# Swapping side chains on a nanobody against mannose-6-phosphate isomerase

## The starting design and how it sits

The target is mannose-6-phosphate isomerase from Candidatus Uhrbacteria, possibly one domain of it. This enzyme interconverts mannose 6-phosphate and fructose 6-phosphate.

Target: MNETTPINIRPWGRYDILETGVAHQVKRITVEPHYRLSLQFHHFRVEHWIVVSGQGLMTLVDQEFQINPGSYVCVPVETLHRVECISDEPLVFIEVWTGSLLNENDIVRVQDDYARVASSSSCSHESY

The binder is a nanobody, a single antibody domain with three variable loops, CDR1 to CDR3. Residues are numbered straight along each chain, not by an antibody scheme.

Starting binder: EVQLVESGGGLVQAGGSLRLSCVASGITFGNGLTAWYRQPPGNERDWVATIQRSVSAYADSVKGRFTVSRDNAKNTLYLQMNSLEPEDTATYYCWDSAYRIWGQGTLVTVSS

The predicted pose of the binder on its target:
């Protein structure tokens, strides 16, 4: 069952949930030019990314590499990662979640450009 | 068989220092993600610091005061805590991602 047109605005851009199943979720992630996601990891999910448009700088633990339309990235559970949009157009990628617990709150932000509050007592409108 | 054992907690005055240790047995830390969390009295467990391979990162509340390190030869994760504040009072837990296990915790109490 897909949620039609949910808009999830974040300081770096937005995400759109395209499909939710029992054992997966599909999202479209849009990162605005020269913004980046927090450096983060997840306990329970694997993320599979396919870049649709734009260019990004991917950080995967201690490696950095550019991603372009058609690039595939697998982010295993418990793996430090971040992406930055390095193009003048937005970076857009499709993100598929698989794993034992598919919850938006399954995130540990270890470096955050946006000063978001820790998960246990967040009052920020933009924290998520 | 597989376990993490924290040690090094105790009572310390504000401004003081402690070094926590987490020794793994039955597994090898290697290059996997390991982390320190803490649970203040009456609160949820909060992330403190992470190390994965050579990359380390810290919660904003502890940056500049705490240092995480791992000695793979001793199979031990460390947390050096300097300039301790009463707000650092908590039970500190070690987390290993490969086996998805927690240690039993070690209590740190910082008195003003």
């Amino acid at each position: 069952m897909n949620e039609t047109t949910p808009i999830n605005i974040r300081p770096w851009g937005r995400y759109d949930i395209l499909e939710t199943g029992v054992a997966h979720q599909v999202k479209r992630i849009t990162v605005e030019p020269h913004y980046r996601l927090s450096l983060q990891f997840h306990h329970f999910r694997v993320e599979h990314w396919i870049v649709v448009s734009g260019q990004g700088l991917m950080t995967l633990v201690d490696q950095e590499f550019q991603i372009n339309p058609g690039s595939y990235v697998c982010v295993p559970v418990e793996t430090l990662h971040r992406v930055e949009c390095i193009s003048d157009e937005p970076l857009v990628f499709i993100e598929v979640w698989t794993g034992s617990l598919l919850n938006e709150n399954d995130i540990v932000r270890v470096q955050d450009d946006y000063a978001r509050v820790a998960s246990s007592s967040s009052c920020s409108h933009e924290s998520y | 068989e597989v376990q993490l054992v924290e040690s090094g907690g105790g009572l310390v005055q504000a401004g003081g220092s402690l070094r926590l240790s987490c020794v793994a047995s039955g597994i090898t830390f290697g290059n996997g993600l390991t982390a320190w969390y803490r649970q203040p009295p009456g609160n949820e467990r909060d992330w403190v610091a992470t190390i994965q391979r050579s990359v380390s990162a810290y919660a904003d509340s502890v940056k500049g005061r705490f240092t995480v390190s791992r000695d793979n030869a001793k199979n031990t994760l460390y947390l050096q805590m300097n300039s301790l504040e009463p707000e650092d009072t908590a039970t500190y837990y070690c987390w290993d991602s490969a086996y998805r296990i927690w240690g039993q915790g070690t209590l740190v109490t910082v008195s003003s």

Every structure here is modelled, and every verdict on binding comes from scoring those modelled interfaces, not from an experiment.

In the model, the binder covers a mixed surface. CDR2 lies over a greasy area of the target: Thr50 rests on Phe41, Ala57 on Val110, and Val55 on Val61, Asp62 and Leu80. Beside them, Arg53 forms a salt bridge with the target's Asp62, and Gln52 hydrogen-bonds to the backbone of Glu78 and Leu80. In CDR3, Trp95 and Ser97 sit against Glu78, while Arg100 pairs with Glu78 and hydrogen-bonds to the backbone of His43. Leu33 of CDR1 and the framework residues Tyr37 and Trp47 complete the contact.

This design is the first reference. Each mutant is compared with the current reference and replaces it only if it is predicted to bind better.

## CDR3 at position 95, over His43 and Glu78

Q: Mutant 1 carries Trp95→Thr. The Trp lies against the target's His43 and Glu78. What happens when a small, polar side chain takes its place?

A: Predicted affinity falls, so the reference stays. The model gives no dependable placement for Thr95. The likely reason is size: Thr has no ring to cover His43 and Glu78.

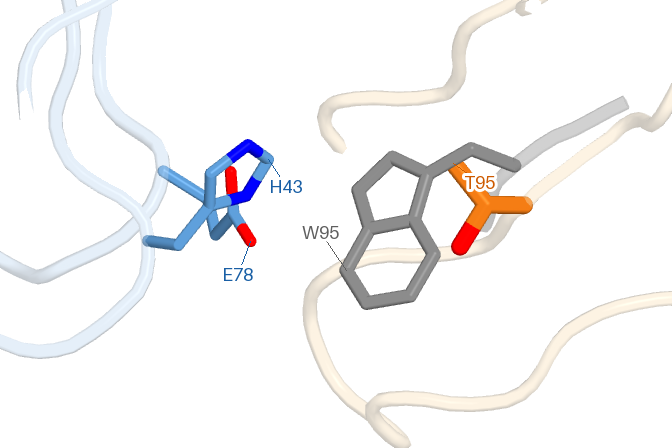
Close-up of Trp95→Thr, with the target's His43 and Glu78. These views use one predicted model apiece and draw its polar contacts as dashes; only those that persist from model to model count as bonds in the text.

Q: Mutant 2 makes a different swap at the same place, Trp95→Tyr. Can a smaller ring with a hydroxyl group stand in for Trp over His43 and Glu78?

A: Predicted affinity is essentially unchanged, and the reference keeps Trp95. Tyr95 still lies against both target residues and adds hydrogen bonds to both. Perhaps the new polar contacts offset the smaller ring.

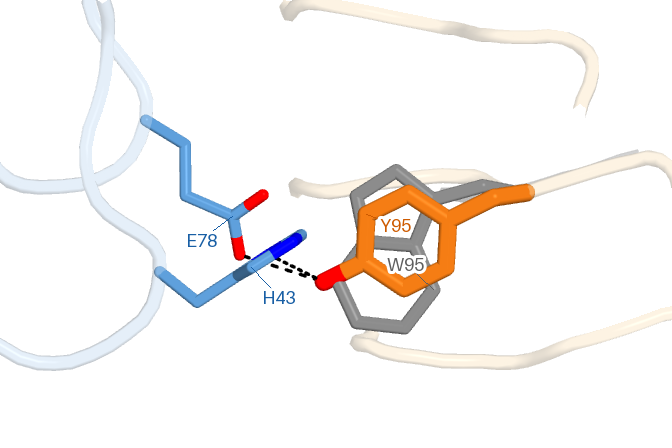
Close-up of Trp95→Tyr, with the target's His43 and Glu78.

## CDR2 at positions 54, 55 and 57, alongside position 95

Q: Mutant 3 combines two CDR2 swaps, Ser54→Arg and Ala57→Tyr. Ser54 only grazes the target's Asp62, and Ala57 rests on Val110. Do two larger side chains find more to hold?

A: This mutant scores below the reference, which is kept. Neither new side chain has a reliable modelled position, so the contacts do not explain the drop, and the pair cannot say which swap is responsible.

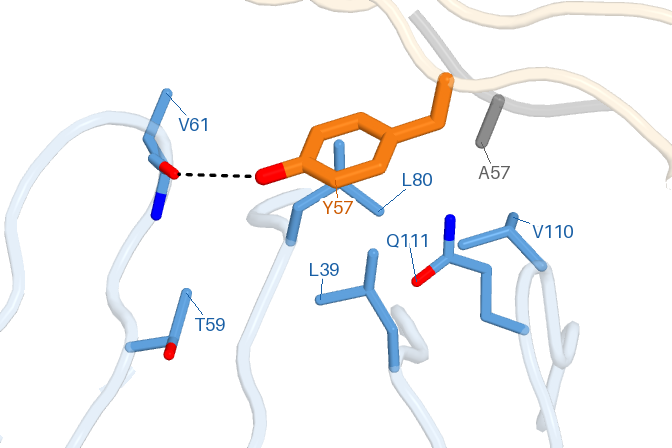
Close-up of Ala57→Tyr, with the target's Leu39, Thr59, Val61, Leu80, Val110 and Gln111.

Q: Mutant 4 pairs Val55→Phe in CDR2 with Trp95→Phe in CDR3. Val55 touches the target's Val61, Asp62 and Leu80; Trp95 covers His43 and Glu78. Does a Phe suit both places?

A: It is predicted to bind worse, and the reference stands. Both Phe side chains lack a trustworthy placement. Phe55 may be too bulky for its spot, but the two swaps are not separated, so this remains a guess.

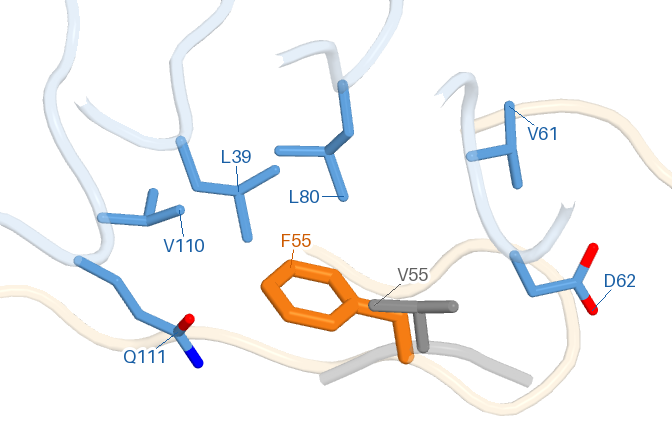
Close-up of Val55→Phe, with the target's Leu39, Val61, Asp62, Leu80, Val110 and Gln111.

Q: Mutant 5 joins Ala57→Tyr with Trp95→Tyr. In the reference, Ala57 reaches only Val110, and Trp95 lies on His43 and Glu78. What does this pair of Tyr residues do?

A: Predicted affinity rises, and this mutant becomes the reference. Tyr57 now spreads over Leu39, Leu80 and Val110, while Tyr95 keeps its two neighbors and hydrogen-bonds to Glu78. The unchanged Ser54 also gains a hydrogen bond to Asp62. Because Trp95→Tyr alone made no difference, the gain probably needs the larger greasy contact of Tyr57, though Ala57→Tyr has not been tested alone.

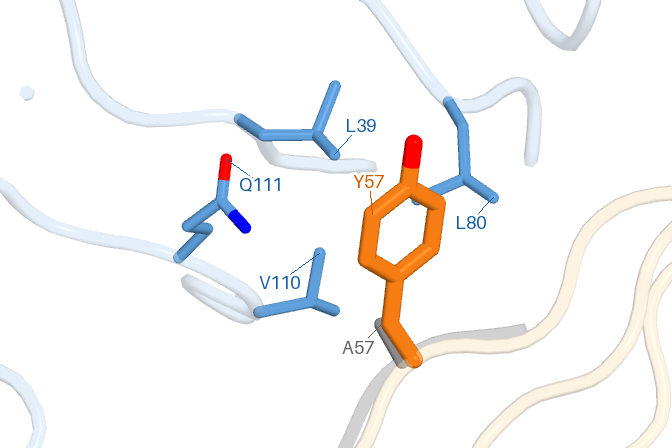
Close-up of Ala57→Tyr, with the target's Leu39, Leu80, Val110 and Gln111.

## Charged and polar contacts, from Asp62 to His43

Q: Mutant 6 makes the swaps Arg53→Trp in CDR2 and Arg100→Lys in CDR3. Arg53 lies on Val61 and forms a salt bridge with Asp62; Arg100 hydrogen-bonds to the backbone of His43. How much depends on these two Arg residues?

A: Predicted affinity falls sharply, and the reference is unchanged. Neither replacement is placed with confidence. Trp53 cannot form a salt bridge with Asp62, which may explain much of the loss, but the swaps came together.

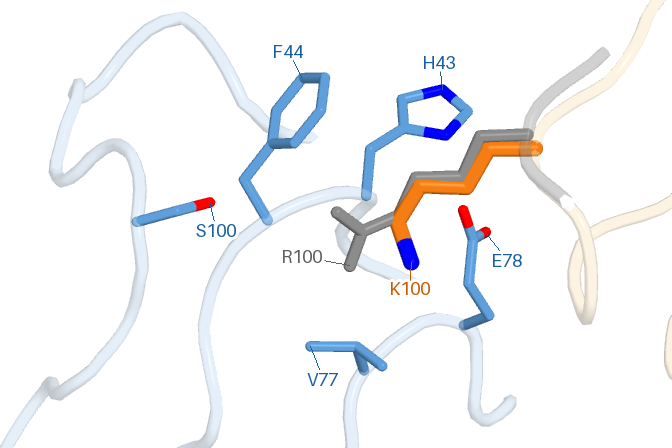
Close-up of Arg100→Lys, with the target's His43, Phe44, Val77, Glu78 and Ser100.

Q: Mutant 7 is a single CDR2 swap, Ser54→Gly. Ser54 hydrogen-bonds to the target's Asp62. What if its side chain is removed?

A: The mutant scores far below the reference, which remains. The model does not settle on a pose around Gly54. Gly has no side chain to meet Asp62 and makes a loop more flexible, so either effect may contribute.

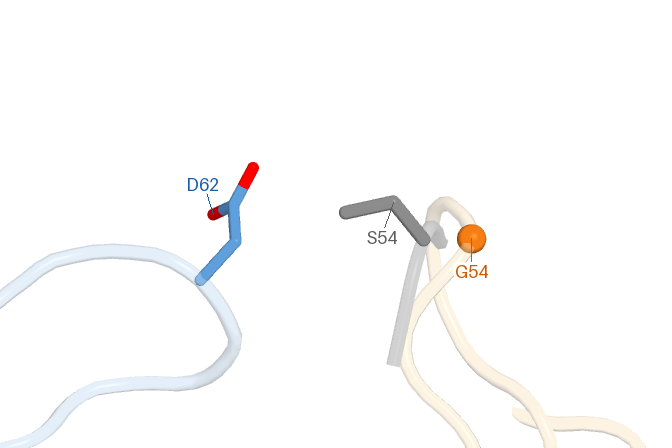
Close-up of Ser54→Gly, with the target's Asp62.

Q: Mutant 8 returns to CDR3 with Tyr95→His. Tyr95 lies against the target's His43 and Glu78 and hydrogen-bonds to Glu78. Will another ring with polar atoms do?

A: It is predicted to bind much worse, so Tyr95 stays in the reference. His95 has no dependable position. Its ring is smaller and more polar than that of Tyr, which probably weakens the packing here.

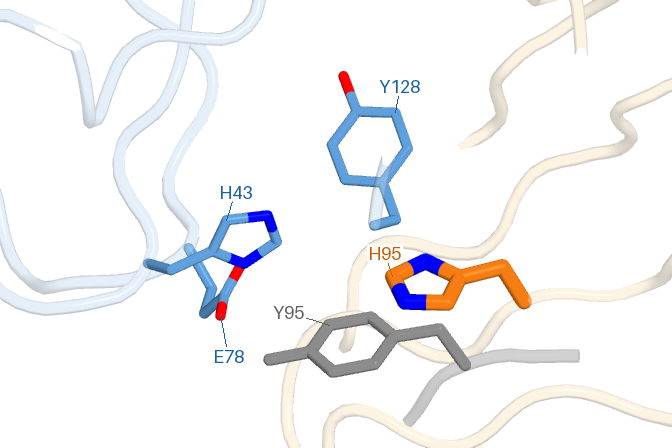
Close-up of Tyr95→His, with the target's His43, Glu78 and Tyr128.

Q: Mutant 9 tries Arg53→Lys, again where CDR2 meets Val61 and forms a salt bridge with Asp62. Does the type of positive side chain matter?

A: Predicted affinity holds level, and the reference keeps Arg53. Lys53 touches Val61 and Asp62 and preserves the salt bridge, so positive charge seems to be the shared requirement. Ser54 loses its hydrogen bond to Asp62 without a penalty, which suggests that losing this bond is not the whole story for Gly54.

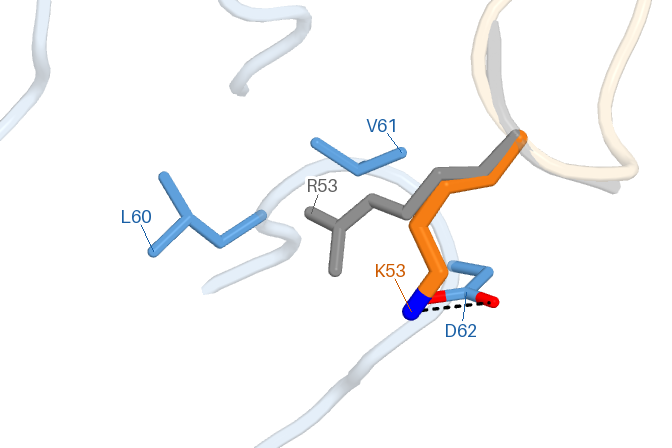
Close-up of Arg53→Lys, with the target's Leu60, Val61 and Asp62.

## The CDR3 turn and the middle of CDR2

Q: Mutant 10 carries Ser97→Gly in CDR3. Ser97 sits against the target's Glu78. Is its small side chain useful there?

A: Predicted affinity is much higher, and this mutant becomes the reference. Gly97 only skims Glu78, while the unchanged Arg100 now also lies against His43. Removing the side chain may let the loop settle more closely, though the listed contacts do not account for so large a gain.

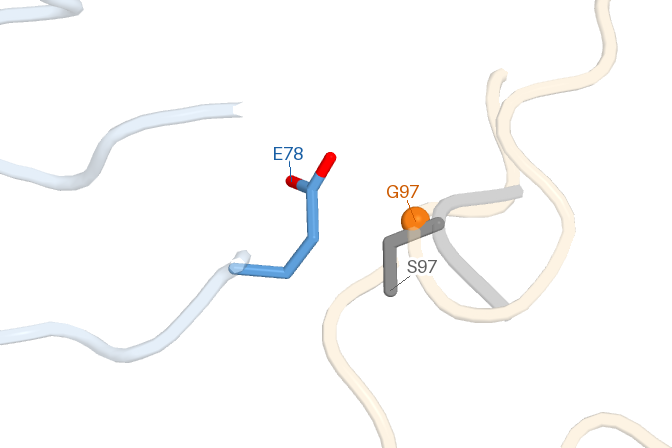
Close-up of Ser97→Gly, with the target's Glu78.

Q: Mutant 11 makes the swap Thr50→Val in CDR2. Thr50 lightly meets three greasy target residues, Phe41, Leu80 and Val110. What does trading its hydroxyl for a methyl group do?

A: This one scores above the reference and replaces it. Val50 makes only light contact with Phe41 and Val110, so the gain does not come from added contacts. A nonpolar side chain is probably more at ease in these greasy surroundings.

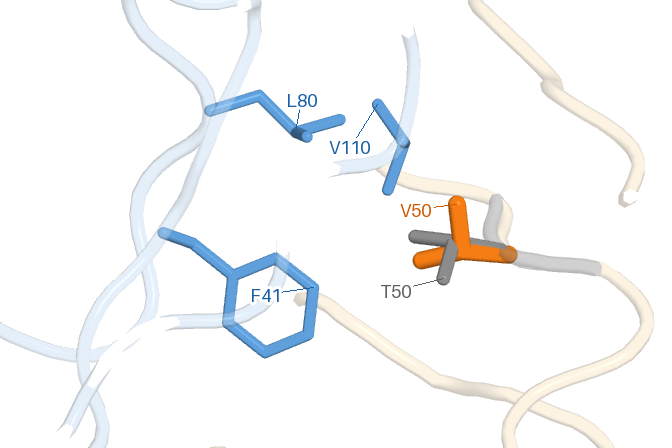
Close-up of Thr50→Val, with the target's Phe41, Leu80 and Val110.

Q: Mutant 12 combines Ser56→Ala in CDR2 with Arg100→Lys in CDR3. Ser56 has no steady contact with the target; Arg100 hydrogen-bonds to the backbone of His43 and lies on Phe44. Is this pair tolerated?

A: There is no real change in predicted affinity, and the reference stays. Ala56 remains out of contact. Lys100 keeps the bond to His43, rests on His43 and Phe44, and forms a salt bridge with Glu78. Retained positive charge likely explains the tolerance, which casts more suspicion on Trp53 in mutant 6, although the backgrounds differ.

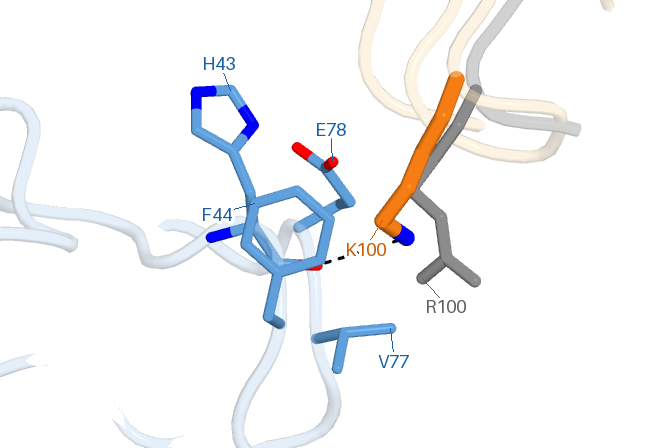
Close-up of Arg100→Lys, with the target's His43, Phe44, Val77 and Glu78.

Q: Mutant 13 makes the swap Gly97→Leu in CDR3. Gly97 barely reaches the target's Glu78. Could a greasy side chain fill in here?

A: Predicted affinity drops steeply, and Gly97 is kept. Leu97 finds no well-defined place. A bulky, nonpolar group beside a charged Glu is a likely misfit.

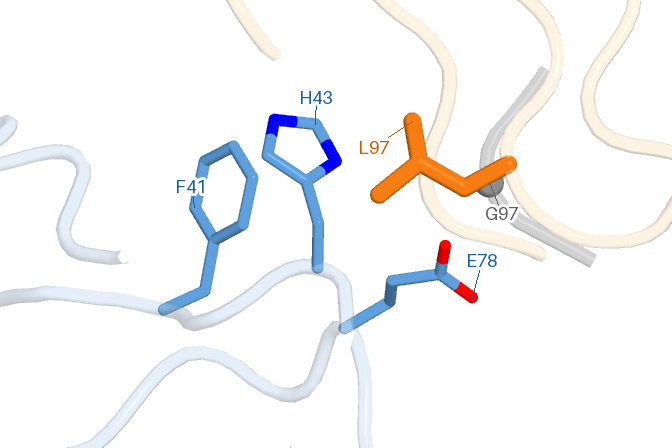
Close-up of Gly97→Leu, with the target's Phe41, His43 and Glu78.

## Around Asp62, the greasy patch and the outer loop positions

Q: Mutant 14 pairs Thr34→Ser in CDR1 with Ser54→Arg in CDR2. Thr34 has no steady target contact, and Ser54 hydrogen-bonds to Asp62. Does a positive charge at 54 change matters?

A: It scores level with the reference, which is retained. Ser34 stays out of contact, and Arg54 forms a salt bridge with Asp62. One polar contact seems to stand in for another.

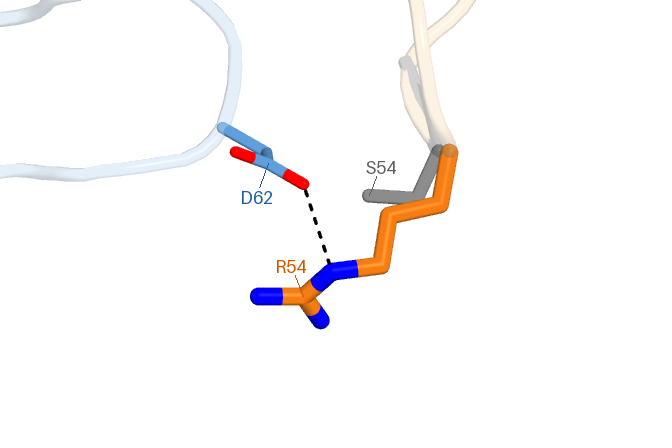
Close-up of Ser54→Arg, with the target's Asp62.

Q: Mutant 15 carries Tyr57→Lys and Tyr95→Asn. Tyr57 covers Leu39, Leu80, Val110 and Gln111; Tyr95 lies against His43 and Glu78 and hydrogen-bonds to both. Can two polar, ringless side chains replace them?

A: The mutant is predicted to bind far worse, and the reference stands. Lys57 keeps only Leu39 and Val110, and Asn95 just grazes His43. Nearby, Arg53 loses its packing on Asp62 and Ser54 its hydrogen bond. Losing both rings is the likely cause, but their shares are unknown.

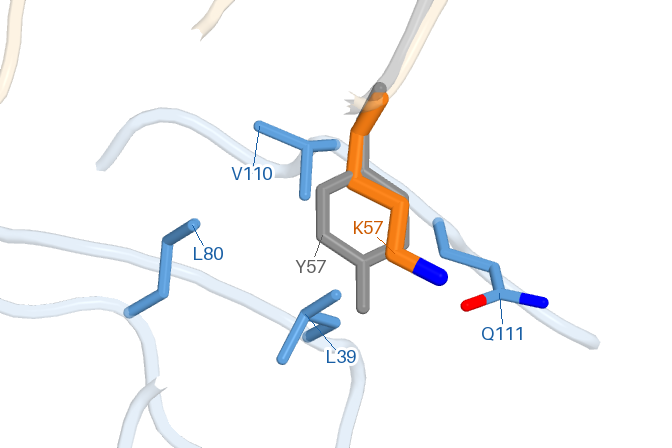
Close-up of Tyr57→Lys, with the target's Leu39, Leu80, Val110 and Gln111.

Q: Mutant 16 tests Ser54→Arg by itself, where Ser54 hydrogen-bonds to the target's Asp62. What does the swap do without a partner?

A: Predicted affinity again stays put, and the reference keeps Ser54. Arg54 forms the salt bridge with Asp62, apparently a fair exchange for the hydrogen bond.

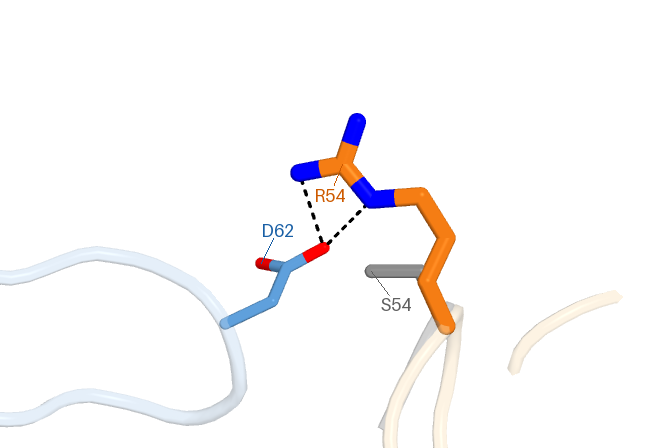
Close-up of Ser54→Arg, with the target's Asp62.

Q: Mutant 17 makes the swap Phe29→Leu in CDR1, at a residue with no steady target contact. Does it matter from there?

A: Predicted affinity is about equal, so the reference is unchanged. Leu29 makes no steady contact either, which fits the result.

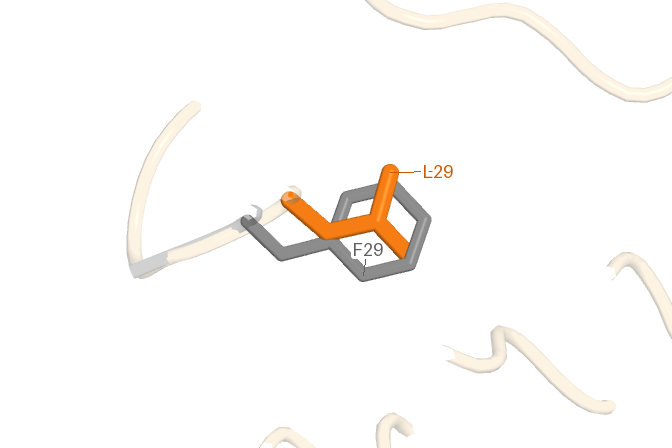
Close-up of Phe29→Leu, with no target residue close enough to be drawn.

Q: Mutant 18 carries Val50→Arg in CDR2. Val50 lightly touches the target's Phe41 and Val110. Can a long, charged side chain work in the same spot?

A: Predicted affinity falls heavily, and Val50 stays. The model offers no firm pose for Arg50. Placing a large charged group among greasy residues is probably costly.

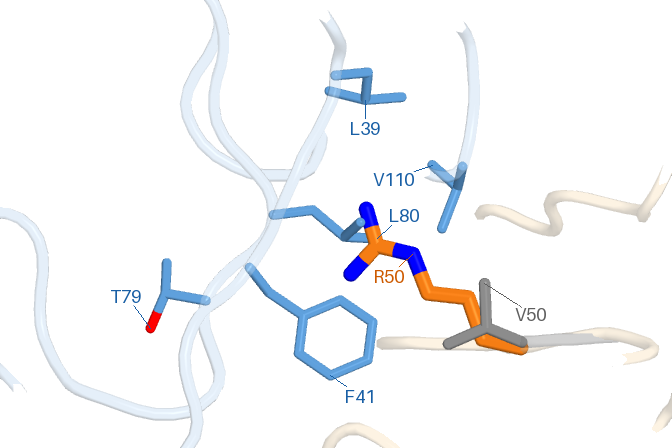
Close-up of Val50→Arg, with the variant laid onto the earlier design's pose and the target's Leu39, Phe41, Thr79, Leu80 and Val110.

## The overall best design

The best design is the reference set by mutant 11. It differs from the start by Thr50→Val, Ala57→Tyr, Trp95→Tyr and Ser97→Gly, and its predicted affinity is far higher.

Final binder: EVQLVESGGGLVQAGGSLRLSCVASGITFGNGLTAWYRQPPGNERDWVAVIQRSVSYYADSVKGRFTVSRDNAKNTLYLQMNSLEPEDTATYYCYDGAYRIWGQGTLVTVSS

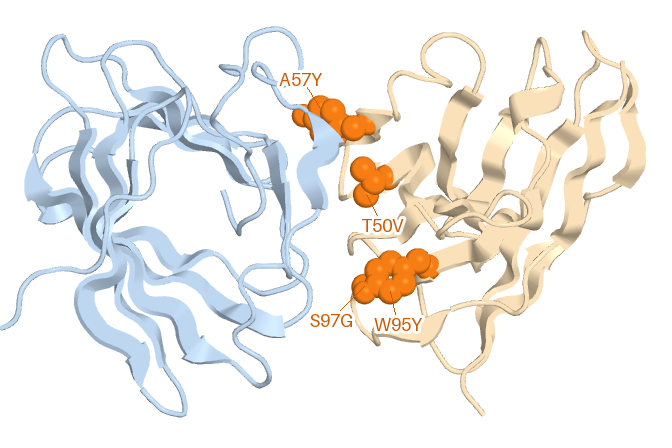
The whole final complex, with the target pale blue, the binder pale orange and the side chains that differ from the start as orange spheres.

## What this target wants from a binder

The predictions favor a broad ring at position 95, over His43 and Glu78. Tyr and Trp score alike in the starting design, while Thr and His lose out; Phe and Asn also appear in losing mutants, but only beside other swaps. Over Leu39, Leu80 and Val110, Tyr57 looks favorable, though it has never been tested alone.

Position 50 favors a small, nonpolar Val over Thr, and Arg is to be avoided. Position 97 favors Gly; Ser scores lower and Leu much lower.

Near Asp62, position 53 accepts Arg or Lys, and Trp is suspect. Position 54 accepts Ser or Arg but not Gly. Position 100 appears to accept Arg or Lys near His43 and Glu78. Leu33, Trp47 and Gln52 also make contact, but no swap tests them, so their importance remains open.